# Side-chain replacements in a minibinder for a Nocardia DUF402 protein

The target was a DUF402 domain-containing protein from Nocardia, possibly a single domain of it. Its site combined exposed strands, neighbouring loops and a few helical residues, offering backbone hydrogen bonds, aromatic surfaces and several arginines.

Target sequence: PPHPFGHIPGRAGTDGVGSSVLQLYRAGDAHSVWAFFRRGRLDHWYINFERPYRRGDTYFDTDDHGLDIVLRDGEWQWKDLDDVAGQVDSGRLTPAEADMVWAEAERVASALDRGDCWWLSRWQGWSPELRYSHRIVFGPS

Starting minibinder sequence: MKLEVLDASEGVSVEFDPDGTISIYRSDGELIKRIKPNFPLEPNRLPVLVIRDEDGTETYATFRIVPEQ

Predicted complex (target, then binder):
Amino acid sequence: PPHPFGHIPGRAGTDGVGSSVLQLYRAGDAHSVWAFFRRGRLDHWYINFERPYRRGDTYFDTDDHGLDIVLRDGEWQWKDLDDVAGQVDSGRLTPAEADMVWAEAERVASALDRGDCWWLSRWQGWSPELRYSHRIVFGPS
Amino acid sequence: MKLEVLDASEGVSVEFDPDGTISIYRSDGELIKRIKPNFPLEPNRLPVLVIRDEDGTETYATFRIVPEQ
């Protein structure tokens, strides 16, 4: 059949669900936690350091802090470690804001070292293709 | 590529700005959260947002990625 996207993976009805990204936000956190899935399986976690969410905020959350953590196969590492200093140099962050980014990052890294991350107990078993898919059951029957 | 709302918590509306920013509102017009998606908009990806407020209220929104016409 002449699909304009015939080369796109996902001939099974669950492929879109299998490539999901779960994004977890809590009010007050200066980070968000993202889970990337491939073929229905968790591939890695991504921790993005950003301005704290507060209900009713009228300004944009920003991903411009530039610091991230990648957690894969039980091991974590910094990503883009030098970007915070670069953002201070460019004036995108004040030194006080950079200190807050690092304080949050150190709290998350400490929790990762202890295995005491808030998202793991509730979300590490989550899958986009099962009961949550009451919202995304698209496959042919 | 653009995002479409597939499903969301009851009483929640989702708006998209021209720059791709997502704004999520309660039915009374209160802004819950504004975010920029900073991942590639791939056709087989299904983004799911879960936002937990201070009072424990959780809001979700599920999207799909479709070609722009």

All structures and binding effects described here were computed, not measured. The binder's fifth strand began paired with the target's strand from Val21 to Tyr25. Each design was built on the best so far, the incumbent, and compared with it.

## Valine in place of Glu30

Valine in place of the binder's Glu30 left predicted binding about the same. This loop glutamate had formed a salt bridge with the target's Arg55, which valine only grazed in a shifted pose. The bridge seemed dispensable, and the starting design remained the incumbent.

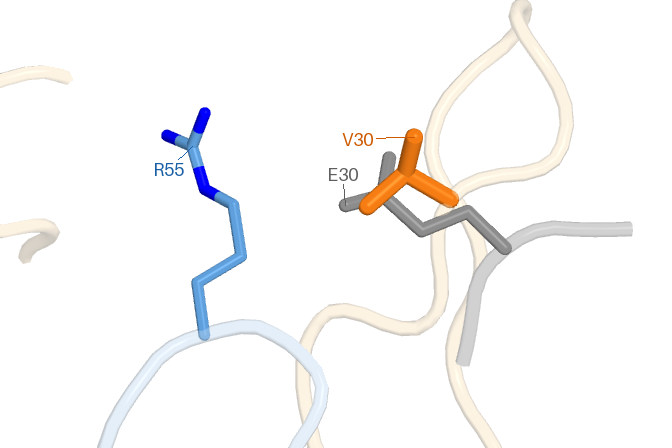
Valine in place of Glu30 near the target's Arg55, with the old side chain gray, the new one orange and target residues blue. In every panel, a dashed line is a polar contact in that particular model; only those that persist from model to model count as bonds in the text.

## Phenylalanine in place of Leu46

With phenylalanine in place of Leu46, the binder was predicted to bind far worse. This fifth-strand leucine had rested against the target's Val17 and Ser20 and shared backbone hydrogen bonding with Val21. The rejected variant had no reliable pose, so crowding by the ring was only a possible explanation.

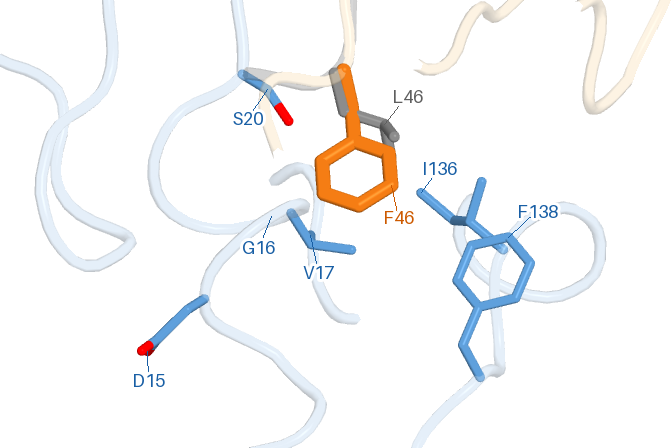
Phenylalanine in place of Leu46, laid onto the earlier pose near the target's Val17, Ser20 and Ile136.

## Asparagine in place of Asp53

Asparagine in place of Asp53 had no clear predicted effect. At the end of the fifth strand, aspartate had hydrogen-bonded to the target's Tyr53 and formed a salt bridge with Arg55. Asparagine lost both, but the pose shifted and the binder's Lys33 found the target's Glu50, perhaps compensating. Aspartate stayed.

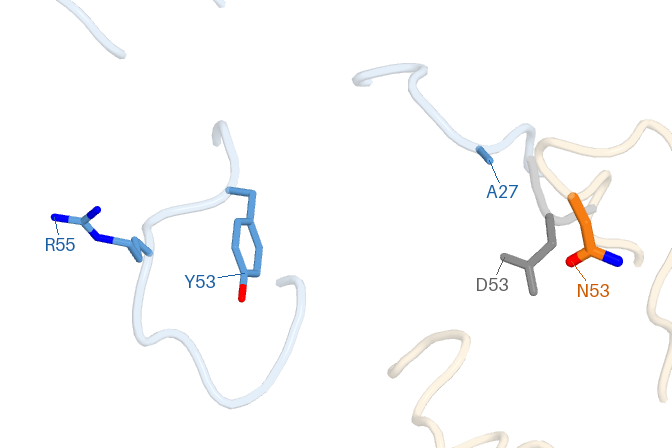
Asparagine in place of Asp53, with the target's Ala27, Tyr53 and Arg55.

## Tyrosine in place of Asp53, arginine in place of Glu54

Tyrosine in place of Asp53, together with arginine in place of Glu54, made predicted binding much weaker. The acids had contacted the target's Tyr53, Arg55 and Ala27, whereas the variant could not be placed with confidence. Added bulk and positive charge near arginines may have hurt, but neither replacement could be singled out. Both were dropped.

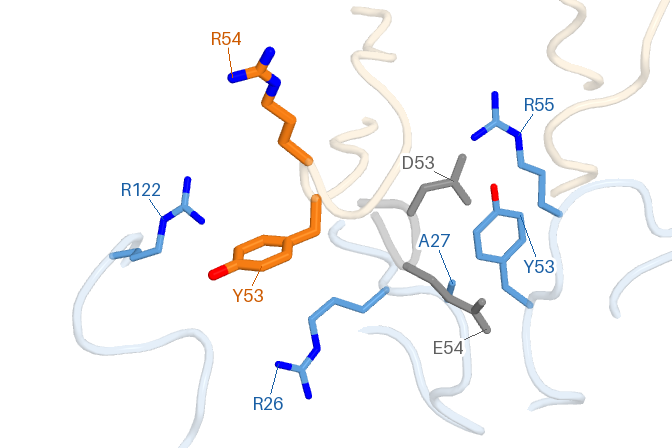
Tyrosine in place of Asp53 and arginine in place of Glu54, laid onto the earlier pose near the target's Ala27, Tyr53 and Arg55.

## Phenylalanine in place of Ile51

Phenylalanine in place of Ile51 was predicted to bind about as well as the incumbent. From the fifth strand, isoleucine had touched the target's Tyr25 and Tyr53; the ring kept only Tyr25 as the pose moved. Extra size brought no apparent advantage, and isoleucine remained.

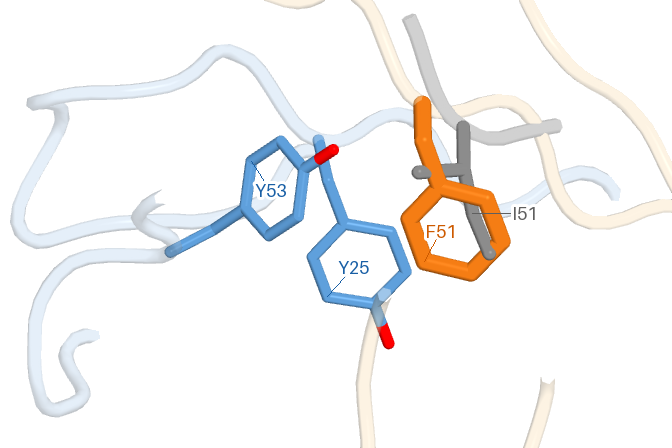
Phenylalanine in place of Ile51, beside the target's Tyr25 and Tyr53.

## Isoleucine in place of Pro47

Isoleucine in place of Pro47 was predicted to improve binding. Both residues merely brushed the target's Val21 and Gln23, so direct contact did not explain it. The pose shifted, however: the binder's Arg45 and Leu46 gained hydrogen bonds to the target's Ser19, and Leu46 exchanged Val17 for Tyr132.

Proline lacks a backbone NH and fits poorly within strands, whereas branched isoleucine favors them, so better strand pairing was a plausible cause. This design became the incumbent.

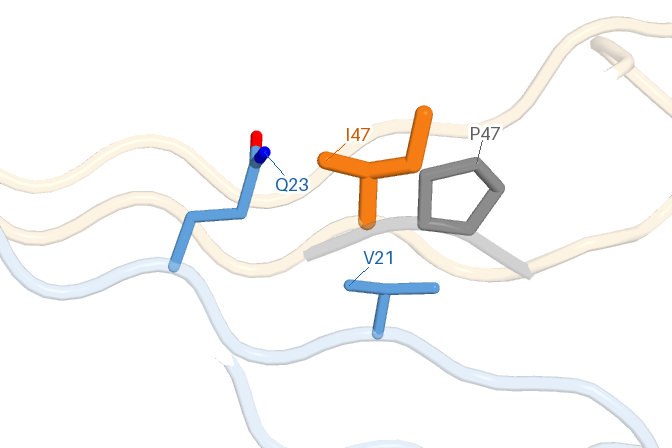
Isoleucine in place of Pro47, near the target's Val21 and Gln23.

## Aspartate in place of Glu30, asparagine in place of Leu49

The predicted effect of aspartate in place of Glu30, with asparagine in place of Leu49, was neutral. Aspartate formed a salt bridge with the target's Arg55, which glutamate now scarcely reached. In the fifth strand, asparagine traded leucine's packing on the target's Tyr25 for a hydrogen bond to Gln23. Gains and losses may have cancelled, and neither replacement was kept.

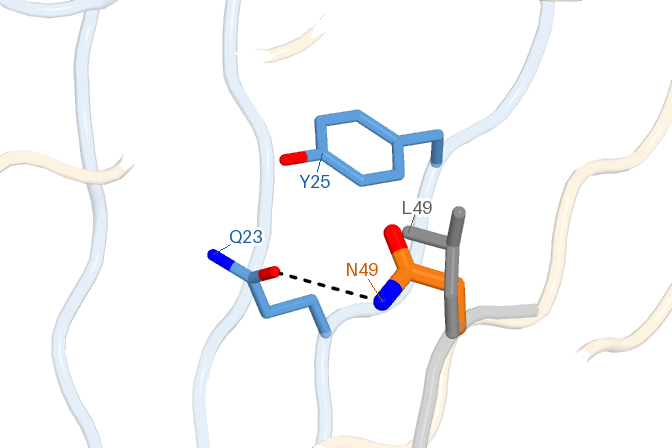
Asparagine in place of Leu49, with the target's Gln23 and Tyr25.

## Valine in place of Glu30, alongside Ile47

Valine in place of Glu30, now in the Ile47 background, left predicted binding essentially unchanged. Glutamate's faint touch on the target's Arg55 gave way to no lasting contact. The position appeared to contribute little, and the incumbent stood.

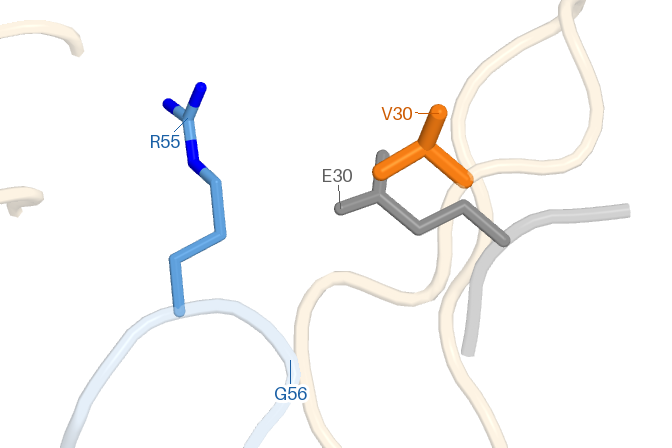
Valine in place of Glu30, near the target's Arg55 and Gly56.

## Asparagine in place of Val50, threonine in place of Glu54

With asparagine in place of Val50 and threonine in place of Glu54, the design was expected to be a comparable binder. Asparagine lost packing on the target's Leu24 but kept Trp123 and the backbone bonds to Gln23 and Tyr25, which may explain the tolerance. Threonine rested on the target's Ala27, giving up glutamate's salt bridge with Arg54. Neither went forward.

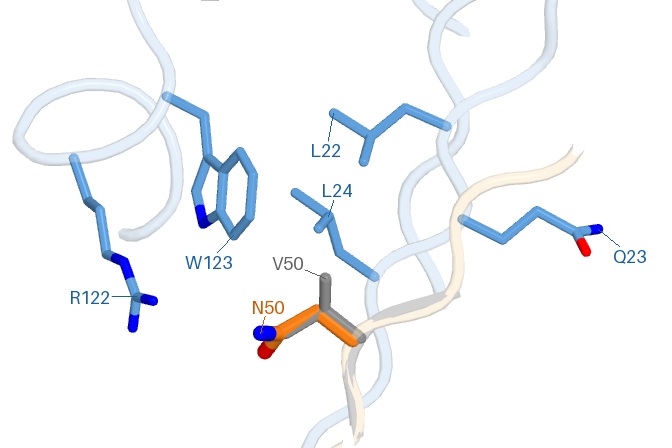
Asparagine in place of Val50, among the target's Gln23, Leu24 and Trp123.

## Glutamine in place of Leu31

Glutamine in place of Leu31 made little difference to predicted binding. Both side chains only skimmed the target's loop from Gly56 to Thr58, so there was probably little hydrophobic contact to lose. Leucine was retained.

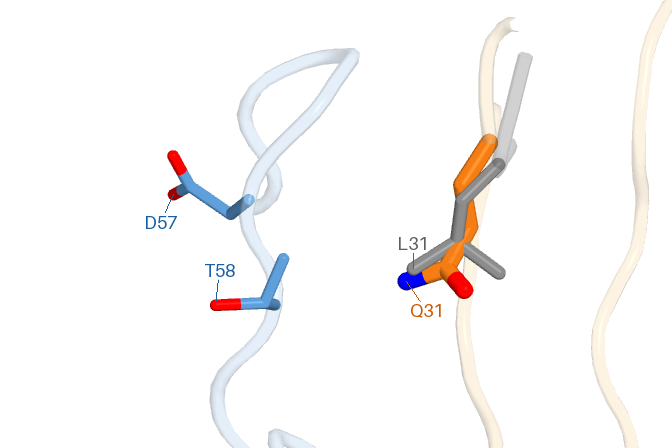
Glutamine in place of Leu31, near the target's Asp57 and Thr58.

## Aspartate in place of Arg26, lysine in place of Glu54

Predicted binding was stronger with aspartate in place of Arg26 and lysine in place of Glu54. The binder's loop arginine had held no stable contact, whereas aspartate formed a salt bridge with the target's Arg55. Lysine gave up the bridge to the target's Arg54 and lay against Ala27.

Elsewhere, the binder's Lys2, Leu6 and Leu31 gained packing on the target's Phe138, Tyr132 and Gly56, respectively. Charge matching at Arg55 was an attractive explanation, though this design could not separate the replacements. Both entered the new incumbent.

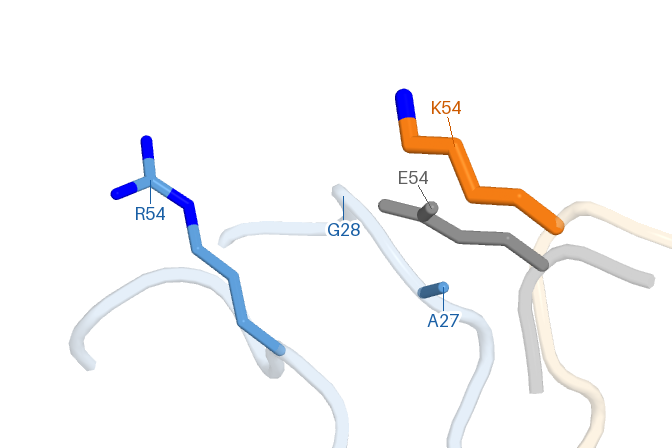
Lysine in place of Glu54, with the target's Ala27, Gly28 and Arg54.

## Asparagine in place of Asp26

Asparagine in place of Asp26 was predicted to impair binding. Similar in shape but uncharged, it lost the salt bridge and hardly met the target's Arg55, while some distant packing also disappeared. This suggested that the negative charge mattered here, and aspartate stayed.

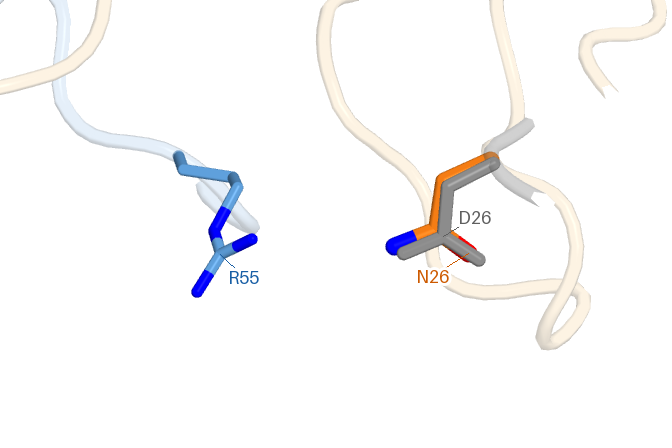
Asparagine in place of Asp26, beside the target's Arg55.

## Leucine in place of Phe39

With leucine in place of Phe39, predicted binding held level. The loop phenylalanine had covered the target's Val21, Gln23, Trp34 and Phe36, while smaller leucine kept only Trp34. The contacts did not explain why that loss cost so little. The incumbent was unchanged.

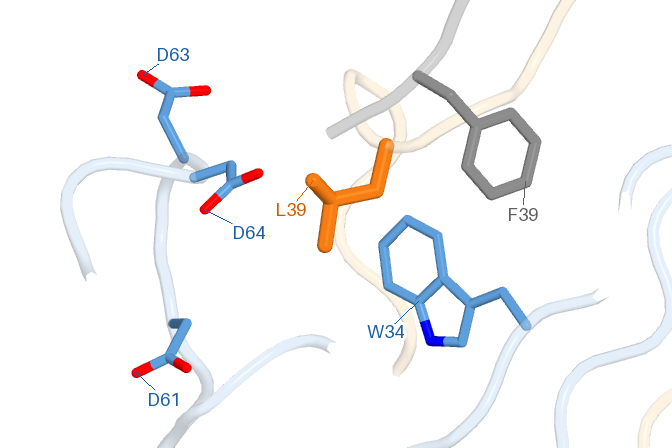
Leucine in place of Phe39 near the target's Trp34 and Asp64, with the old binder laid onto the new pose.

## Threonine in place of Ile32

Threonine in place of Ile32 was predicted to bind worse. In the fourth strand, isoleucine had made a backbone hydrogen bond with the target's Gly56; threonine made no persistent contact. Since either backbone could form that bond, the larger hydrophobic side chain may have held the strand in position. Isoleucine was kept.

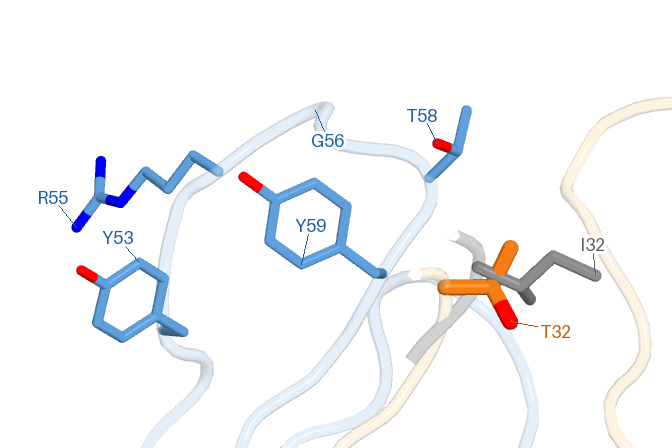
Threonine in place of Ile32, near the target's Tyr53, Arg55 and Gly56.

## Tryptophan in place of Glu4, methionine in place of Phe39

Tryptophan in place of Glu4, combined with methionine in place of Phe39, had a negligible predicted effect. The first-strand glutamate had just reached the target's Ile136, and tryptophan found no steady partner. Methionine only grazed the target's Trp34 and Phe36, again suggesting that phenylalanine's broad packing was not essential. The pair was set aside.

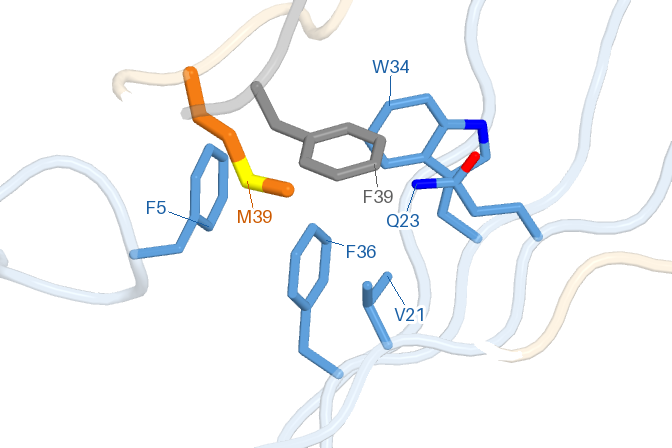
Methionine in place of Phe39, with the target's Val21, Gln23, Trp34 and Phe36.

## Serine in place of Leu31, asparagine in place of Leu46

Serine in place of Leu31 and asparagine in place of Leu46 gave similar predicted binding to the incumbent. Serine exchanged packing on the target's Gly56 for a backbone hydrogen bond. Asparagine lost the target's Tyr132 but preserved contact with Ser20 and backbone bonds to Ser19 and Val21. Given the earlier phenylalanine result, size may have mattered more than hydrophobicity at position 46. Both leucines remained.

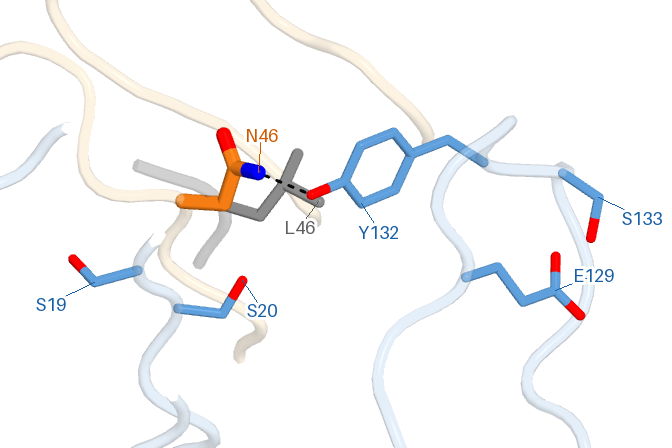
Asparagine in place of Leu46, near the target's Ser19, Ser20 and Tyr132.

## Isoleucine in place of Leu49, histidine in place of Arg52

The design with isoleucine in place of Leu49 and histidine in place of Arg52 was expected to be a weaker binder. Isoleucine still lay on the target's Tyr25. Histidine kept the backbone pairing with Tyr25 and Ala27, removed a like-charge approach to Arg122, and added packing on Arg26 and Trp118.

These local changes looked favorable and did not explain the decline, although the binder's Lys2, Leu31 and Asn44 lost packing elsewhere. Neither replacement could be blamed alone, and both were discarded.

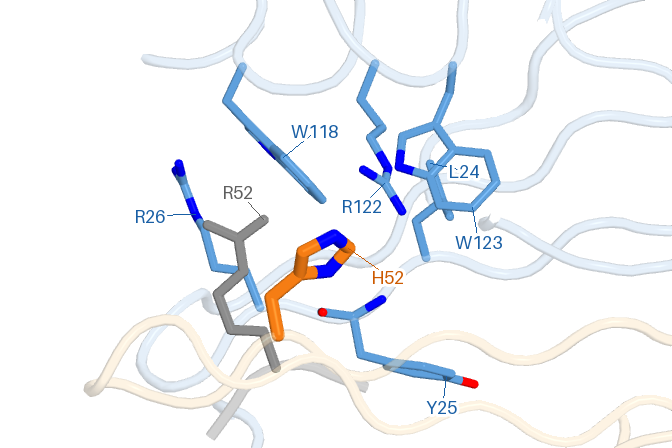
Histidine in place of Arg52, with the target's Tyr25, Arg26, Trp118 and Arg122.

## The resulting design and what the target wanted

The best design carried Asp26, Ile47 and Lys54. It had a confidently modelled interface and was predicted to bind far better than the start.

Final sequence: MKLEVLDASEGVSVEFDPDGTISIYDSDGELIKRIKPNFPLEPNRLIVLVIRDKDGTETYATFRIVPEQ

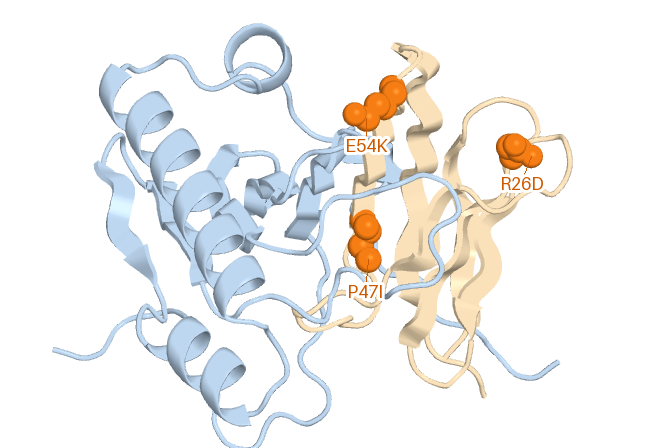
The final complex, with the target pale blue, the binder pale orange and side chains that differ from the start as orange spheres.

The predictions favored an interface built on backbone pairing between the binder's residues 46, 48, 50 and 52 and the target's stretch from Ser19 to Ala27. Within that binder strand, they preferred isoleucine to proline at 47 and a modest side chain at 46. Hydrophobic residues at 49 and 51 covered the target's Tyr25, although some variation was tolerated.

Beside the strand, they favored an acid at binder position 26, facing the target's Arg55, and isoleucine at 32, by the target's Gly56. Binder positions 30, 31 and 39 were permissive, and lysine at 54 was never tested alone.

The changes to avoid, by these predictions, were phenylalanine at 46, loss of the charge at 26, threonine at 32, and the combinations of Tyr53 with Arg54 and Ile49 with His52 in the binder.